Editing an antibody Fv against a DUF4911 domain-containing protein

Target, a DUF4911 domain-containing protein from a Deltaproteobacteria bacterium: MRETVTVHVRIPRREIAYFNFLLESYEGLASVSTLDPKEGVLELQVPPELMGELEAFLSGLREEIPLELLEVEPPQAP

Starting Fv, numbered sequentially along each chain: VH: QVQLQESGAEVMKPGASVKISCKATGYTVTKYTTEWMKQRPGGGLEYIGEIDASFGRIYYNEKFKGKATFTADTSSNTAYMQLSSLTSEDSAVYYCARGLLTIEYWGQGTTLTVSS VL: DIELTQSPATLSVTPGDSVSLSCRASQSVDVFLHWYQQKSHEPPRLLIKYVSILQSGIPSRFSGSGSGTDFTLSINSVETEDFGMYFCGQGLSTPFTFGGGTKLEIK

This is the structural model for those sequences.
């Protein structure tokens, strides 16, 4: 059972590398996977206790690039 | 400073439509989600839905589908909610708010009274 | 829809008392539980987001705790400006929902 919240975001496909680069500088904040590289859909997995920090990261990035929140899922047994 | 300014109070007849505005100051309406809430006398808060104008995404709570319609005008930095086919059950205070993951900043509210 | 049940419906206290307000969810909302204050004739105001993160400008006498389905807003040494309505709200699953509120009133 994973203890992470799953967040899906959509960004312009050309920004995926930049997004990944920026997220890596926040050690341990979240892991990222590309679900749909053509449509720019990313999956983030974040520890629940860090949701406040993730919100701050996404809010700041949304000032720079188009970023849409698609879905938030609580930790669940696969 | 973030501020949401709603249009003024409305008194309407049953069957009419009304359009409530929500002008954003201190941020660009396309950079955040605009949420809409209803509060009846007695205090209960209901989420009507939201619009993310950046990607054209709109969510309506099923309870309000067909009742509420959201739009946004980027040139005036204003979000709108139209309520159609008004009945006395639509009498309430309506709030717009700004959020992304959390509903953070709220407008002052628009009081709607629907009476014959 | 996720139902939020707040208790008690009304708390009557004297300034200086410490109080706790309860919010219970019909299913887990994880950390997506937020607290709002609404004074008479005013819009709601966000006090606490993600269970325990105090918003800028909110006095430190306010705190939040809990997880999953059971959450508490605590006010240490209530002041006269604190009287009003308190709502919890969940931001995990659409439609987002709010509790019915707890009225904090002077005894």
């Amino acid at each position: 059972m994973r203890e992470t919240v799953t967040v899906h975001v959509r960004i312009p496909r050309r920004e995926i590398a930049y997004f990944n680069f920026l997220l890596e500088s926040y050690e341990g904040l979240a892991s990222v996977s590309t679900l749909d590289p053509k449509e720019g859909v990313l999956e983030l997995q974040v520890p629940p206790e860090l949701m406040g920090e993730l919100e701050a990261f996404l809010s700041g990035l949304r000032e720079e690039i188009p970023l849409e929140l698609l879905e938030v899922e609580p930790p669940q047994a696969p | 400073q973030v501020q949401l300014q709603e249009s003024g109070a409305e008194v309407m007849k049953p069957g009419a439509s009304v359009k409530i505005s929500c002008k954003a100051t201190g941020y660009t309406v396309t950079k955040y989600t605009t949420e809409w809430m209803k509060q009846r006398p007695g205090g209960g808060l209901e989420y009507i839905g939201e619009i993310d104008a950046s990607f054209g995404r709109i969510y309506y709570n099923e309870k309000f589908k067909g009742k509420a319609t959201f739009t946004a005008d980027t040139s005036s930095n204003t979000a709108y909610m139209q309520l159609s086919s008004l009945t006395s059950e639509d009498s309430a205070v309506y709030y717009c708010a700004r959020g992304l993951l959390t509903i953070e900043y709220w407008g002052q509210g628009t009081t709607l009274t629907v009476s014959s | 829809d996720i139902e939020l049940t707040q208790s008690p419906a009304t708390l009557s206290v004297t300034p200086g008392d410490s109080v706790s307000l309860s919010c219970r969810a019909s299913q887990s909302v994880d950390v997506f539980l937020h607290w709002y204050q609404q004074k008479s004739h005013e819009p709601p105001r966000l006090l606490i987001k993600y269970v325990s993160i105090l918003q800028s400008g909110i006095p430190s006498r306010f705190s939040g705790s809990g997880s999953g389905t059971d959450f508490t807003l605590s006010i240490n040494s209530v002041e006269t400006e604190d009287f009003g309505m308190y709502f919890c709200g969940q931001g995990l699953s659409t439609p987002f929902t709010f509790g019915g509120g707890t009225k904090l009133e002077i005894k």

Every structure and every gain, loss or tie described here was computed, not measured.

Candidate 1 had heavy-chain arginine in place of Tyr32, alanine in place of Asp52 and phenylalanine in place of Thr102, plus light-chain leucine in place of Phe32. The old residues had touched, respectively, target Glu63, Arg62, Glu55 and the Val5/Met51/Val72 patch. It ranked about level with the start, which remained the running best. The Fv sat differently, with Leu32 on target Pro48 and Pro75, so the tie said little about the original pose.

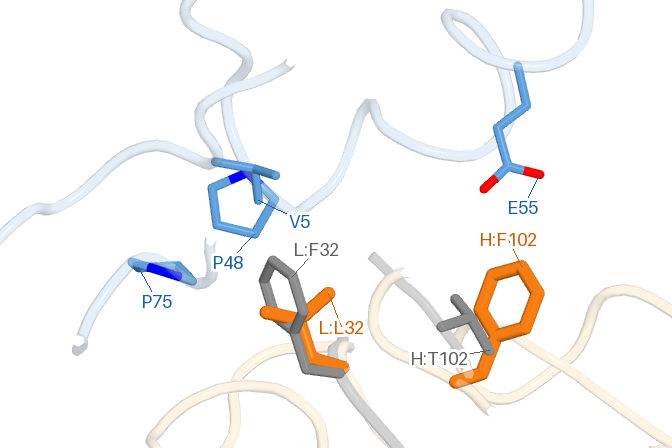
Light-chain Leu32 and heavy-chain Phe102 near target Val5, Pro48, Glu55 and Pro75, with the old binder overlaid on the new pose (old side chains gray, new orange, target blue). The close-ups each come from a single predicted structure, whose polar contacts are dashed; the discussion ignores those that don't recur across predictions.

Candidate 2 put heavy-chain glutamine in place of Thr33, which had no steady contact, and glycine in place of Phe55, which lay across target Pro66, Leu67 and Glu68. It ranked worse. Both new residues only grazed the target, and losing the ring's broad nonpolar surface was the likely cost.

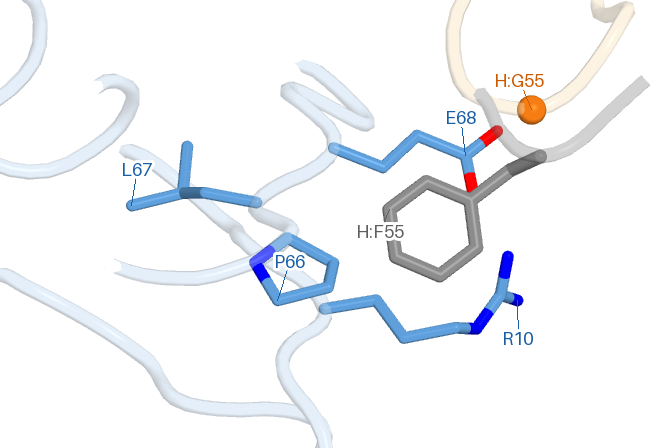
Heavy-chain glycine in place of Phe55, near target Pro66, Leu67 and Glu68.

Candidate 3 introduced heavy-chain aspartate in place of Leu101 and serine in place of Thr102, both hydrogen-bond partners of target Glu55. Light-chain asparagine replaced Asp30 (on target Pro48 and Pro75), and arginine replaced Leu92 (on Pro74). It was predicted to bind far worse. No reliable pose emerged, though putting a carboxylate where leucine had rested against Glu55 and Leu69 was a plausible problem.

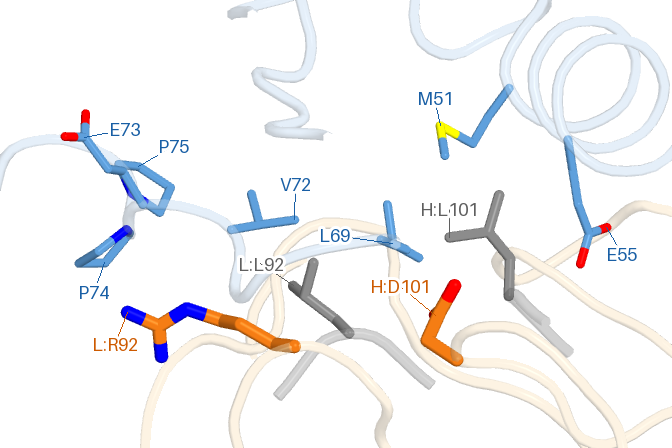
Heavy-chain Asp101 and light-chain Arg92, with target Glu55, Leu69 and Pro74.

Candidate 4 carried histidine in place of heavy-chain Phe55, from the target's Pro66–Glu68 stretch, and leucine in place of light-chain Tyr50, which covered target Met51, Gly52 and Glu55 and hydrogen-bonded to the last. The pair ranked far worse. Its placement was uncertain, and disturbing either aromatic contact could have been responsible.

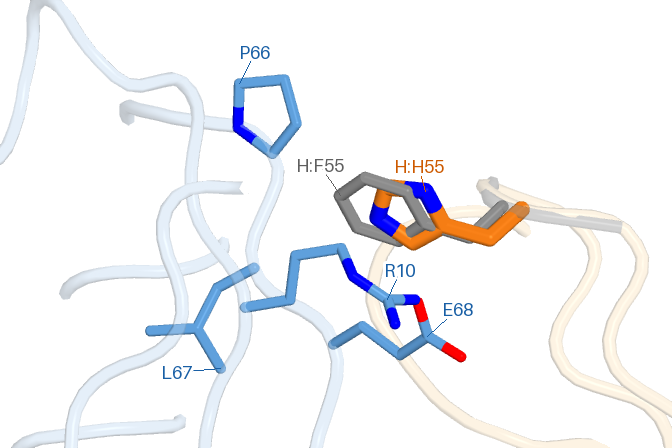
Heavy-chain histidine in place of Phe55, beside target Pro66, Leu67 and Glu68.

Candidate 5 had heavy-chain asparagine in place of Lys31, whose backbone bonded to target Arg62, and glutamine in place of Ser54, which grazed that arginine. Predicted to bind better, it became the running best. Asn31 kept the bond and leaned on target Glu63. Gln54 rested against Arg62 and hydrogen-bonded to the backbone of Arg62 and Leu67, suggesting that the longer amide reached groups serine could not.

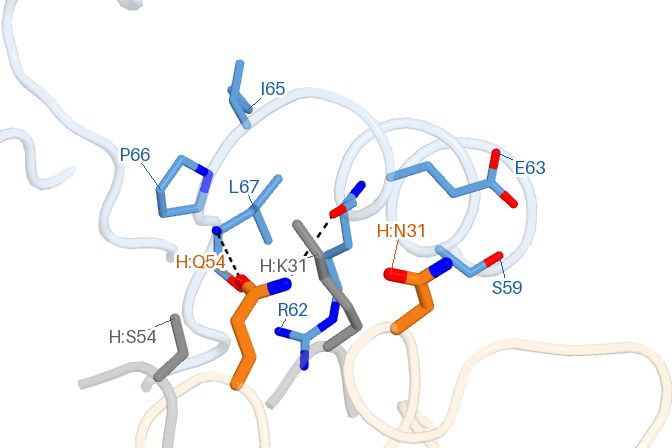
Heavy-chain Asn31 and Gln54, with target Arg62, Glu63 and Leu67.

Candidate 6 placed phenylalanine at heavy-chain Thr33, still without a steady partner, and serine in place of light-chain Asp30, then against target Pro74 and Pro75. It ranked better, and both edits were carried forward. Phe33 reached target Leu69, while Ser30 only brushed the prolines. Covering the leucine may have helped, as may removing a charge from a nonpolar surface.

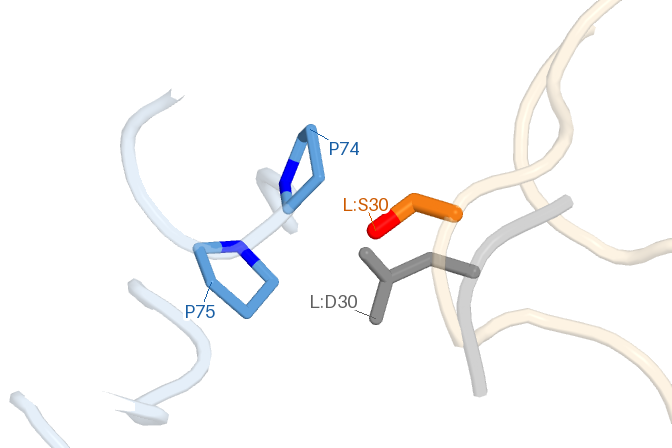
Light-chain serine in place of Asp30, near target Pro74 and Pro75.

Candidate 7 tested heavy-chain lysine in place of Thr28, at the edge of target Glu63, and tyrosine in place of Asp52, the salt-bridge partner of target Arg62. Predicted binding was far worse. No dependable pose was found, but a bulky neutral ring could not have supplied the lost charge pair.

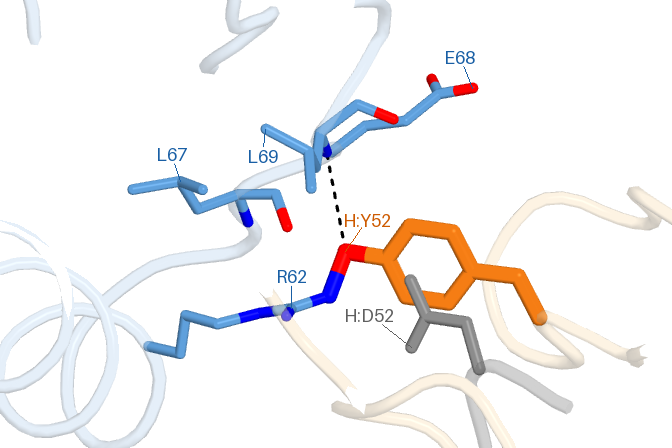
Heavy-chain tyrosine in place of Asp52, near target Arg62 and Leu67–Leu69.

Candidate 8 combined heavy-chain tyrosine in place of Thr30 and asparagine in place of Asp52, both partners of target Arg62, with light-chain arginine in place of Ser30 and proline in place of Val31, both near target Pro75. It ranked far worse than the running best. Arg30 paired with target Glu3, and Pro31 met Val5 and Pro48. However, Tyr30 had no steady contact and Asn52 only skimmed Arg62, so the missing salt bridge may have outweighed those gains.

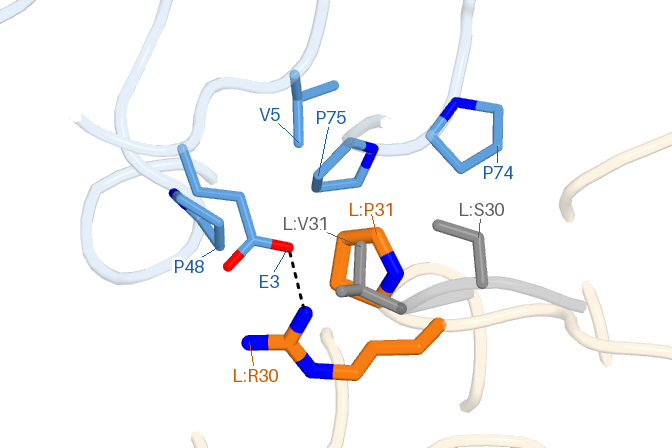
Light-chain Arg30 and Pro31, with target Glu3, Val5, Pro48 and Pro75.

Candidate 9 used valine in place of heavy-chain Phe33, which touched target Leu69, and proline in place of light-chain Tyr50, then on target Met51. The result was predicted to bind far worse. Neither replacement held a contact. Both probably lacked the reach of the rings, and proline may also have strained its loop.

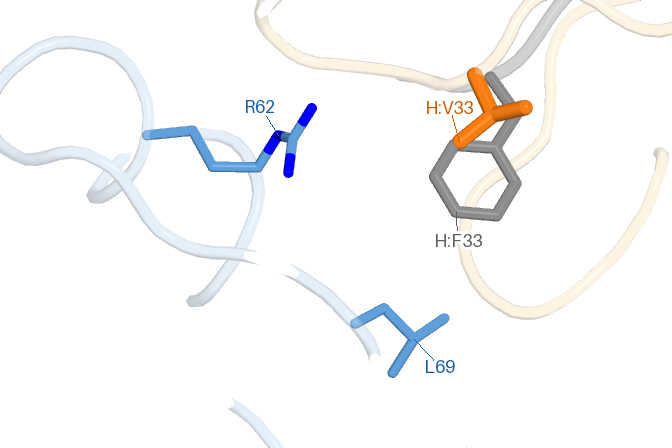
Heavy-chain valine in place of Phe33, with target Arg62 and Leu69.

Candidate 10 had heavy-chain tyrosine in place of Thr28, glutamate in place of Gln54, glutamine in place of Phe55 and tyrosine in place of Leu101. Thr28 had grazed target Glu63, Gln54 had bonded to the target backbone, Phe55 had covered Pro66–Glu68, and Leu101 had nestled among Met51, Leu54, Glu55 and Leu69. It ranked far worse. With no credible pose the cause stayed open, though glutamate lacks glutamine's hydrogen-bond donor and tyrosine may have crowded the leucine's site.

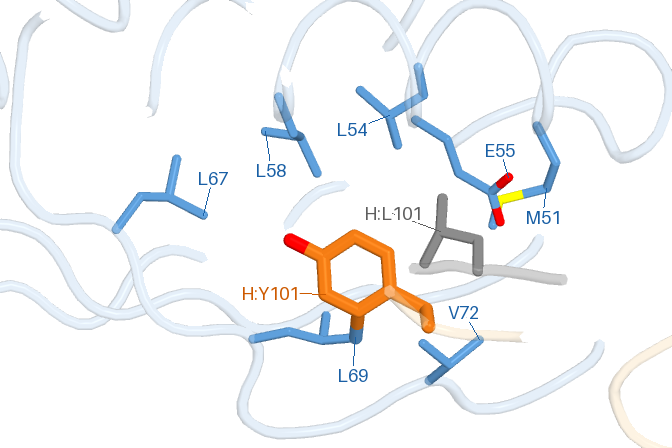
Heavy-chain tyrosine in place of Leu101, among target Met51, Leu54, Glu55 and Leu69.

Candidate 11 put heavy-chain phenylalanine in place of Tyr32, which lay on target Glu55 and hydrogen-bonded to Ser59, and serine in place of Asp52, paired with target Arg62. These edits were predicted to bind far worse. Phe32 touched Ser59 and Glu63 without a hydrogen bond, Ser52 hardly reached Arg62, and heavy-chain Phe33 left Leu69. Losing the hydroxyl, the charge or both probably mattered.

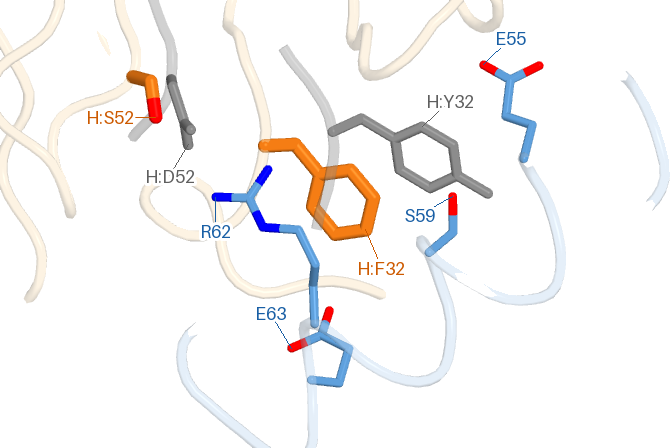
Heavy-chain Phe32 and Ser52, with target Glu55, Ser59, Arg62 and Glu63.

Candidate 12 introduced lysine in place of heavy-chain Thr30, whose backbone bonded to target Arg62. In the light chain, asparagine replaced Ser52, arginine Ser93 and lysine Thr94, none previously in steady contact. It ranked better and became the running best. Arg93 formed a salt bridge with target Glu73, and heavy-chain Thr102 regained hydrogen bonds to Glu55. Lys30 only grazed Arg62, while Asn52 and Lys94 found no partner. Added positive charge plausibly suited this acidic target, though no edit was tested alone.

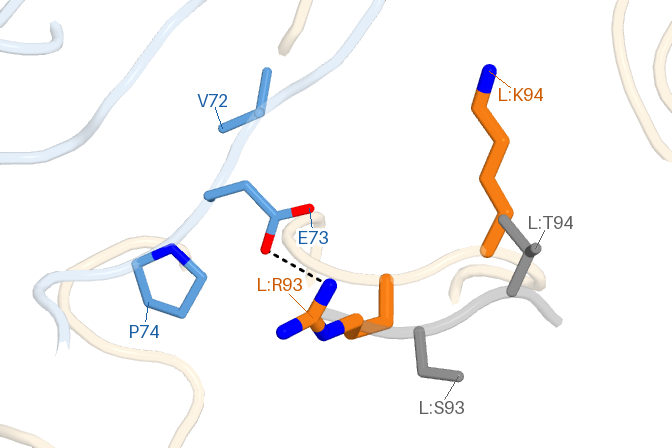
Light-chain Arg93 and Lys94, near target Val72, Glu73 and Pro74.

Candidate 13 had heavy-chain arginine in place of Tyr32, methionine in place of Phe55, and aspartate in place of both Arg57 and Thr102. Tyr32 had bonded to target Glu63, Phe55 had covered Pro66–Glu68, Arg57 had paired with Glu68, and Thr102 had bonded to Glu55. The ranking was far worse. Arg32 gained a salt bridge to Glu55 and Met55 kept the ring's partners, but Asp57 faced Glu68 and Asp102 faced Glu55. Repulsion was the likely penalty.

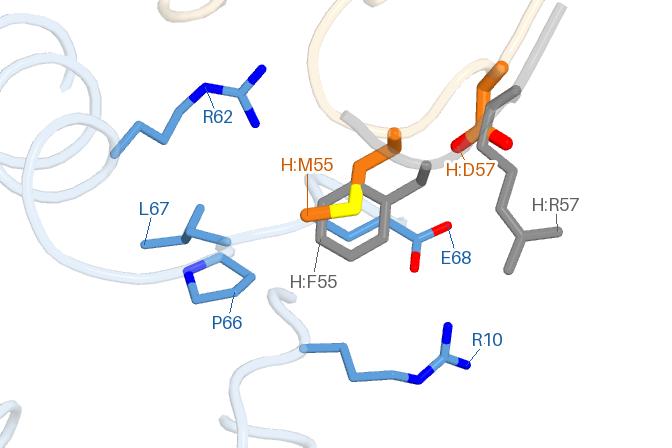
Heavy-chain Met55 and Asp57, with target Arg10 and Pro66–Glu68.

Candidate 14 carried heavy-chain phenylalanine in place of Asn31 and tryptophan in place of Tyr32, both touching target Glu63. Aspartate also replaced Phe55 (on target Pro66–Glu68), and serine replaced Leu101 (on Glu55 and Leu69). It was predicted to bind far worse. No pose was trustworthy, but trading two hydrophobic side chains for small polar ones may have removed essential packing.

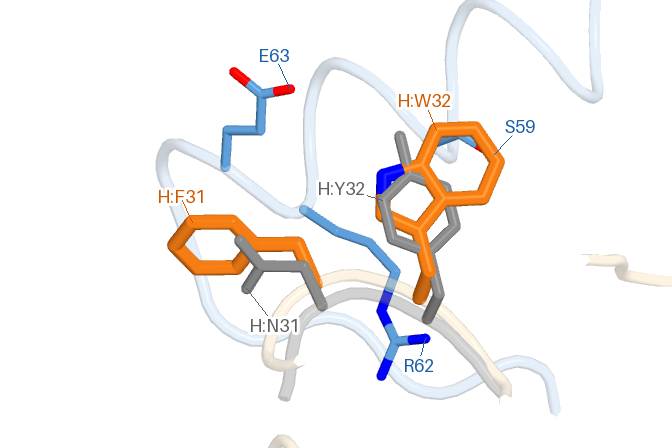
Heavy-chain Phe31 and Trp32, near target Ser59, Arg62 and Glu63.

Candidate 15 had heavy-chain glutamate in place of Gln54, methionine in place of Phe55 and histidine in place of Leu101, which had touched target Arg62 and Leu67, Pro66–Glu68, and Glu55 and Leu69, respectively. Isoleucine replaced light-chain Ser30, loosely near target Pro48 and Pro75. It ranked far worse. As with every replacement of Leu101, the pose was unresolved, suggesting a need for leucine's shape, though other edits always came along.

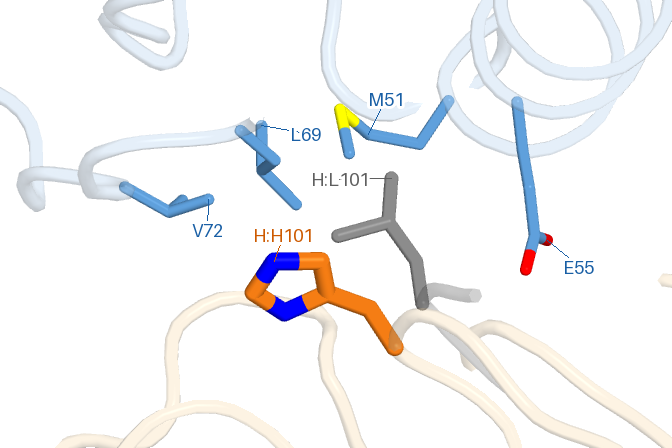
Heavy-chain histidine in place of Leu101, with target Met51, Glu55, Leu69 and Val72.

Candidate 12 was the overall best, with a confidently modelled interface, and was predicted to bind far better than the start. It carried heavy-chain Lys30, Asn31, Phe33 and Gln54, and light-chain Ser30, Asn52, Arg93 and Lys94.

Final sequence: VH: QVQLQESGAEVMKPGASVKISCKATGYTVKNYFTEWMKQRPGGGLEYIGEIDAQFGRIYYNEKFKGKATFTADTSSNTAYMQLSSLTSEDSAVYYCARGLLTIEYWGQGTTLTVSS VL: DIELTQSPATLSVTPGDSVSLSCRASQSVSVFLHWYQQKSHEPPRLLIKYVNILQSGIPSRFSGSGSGTDFTLSINSVETEDFGMYFCGQGLRKPFTFGGGTKLEIK

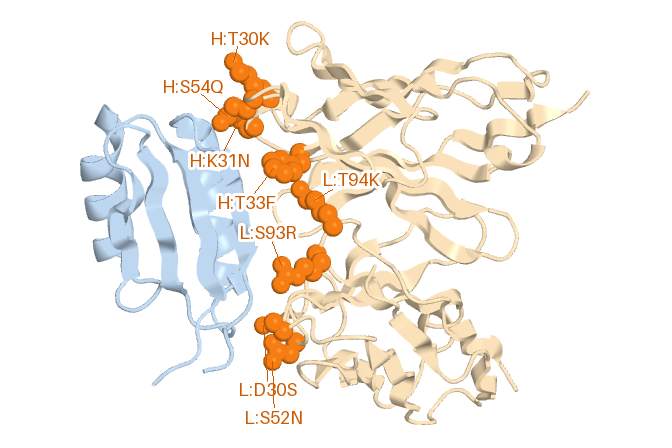
The final complex, with the target pale blue, the binder pale orange and side chains that differ from the start as orange spheres.

The predictions favored hydrophobic cover ringed by matched polar contacts, although the edits always came in groups. In the heavy chain, that meant Leu100, Leu101 and aromatic Phe33 around target Leu69, and Phe55 across Pro66–Glu68. In the light chain, it meant Phe32 and Tyr50 around target Met51.

The favored polar partners were heavy-chain Asp52 for target Arg62, the Gln54 amide for the nearby target backbone, Asn31 and Tyr32 for Glu63, and Thr102 for Glu55. Basic side chains met the target's glutamates: heavy-chain Arg57 at Glu68, and light-chain Lys49 at Glu55 and Arg93 at Glu73.

The predictions argued against placing new acids beside target Glu55 or Glu68, replacing heavy-chain Phe55, Leu101 or light-chain Tyr50, and neutralizing heavy-chain Asp52, whose loss was tolerated only in a different pose.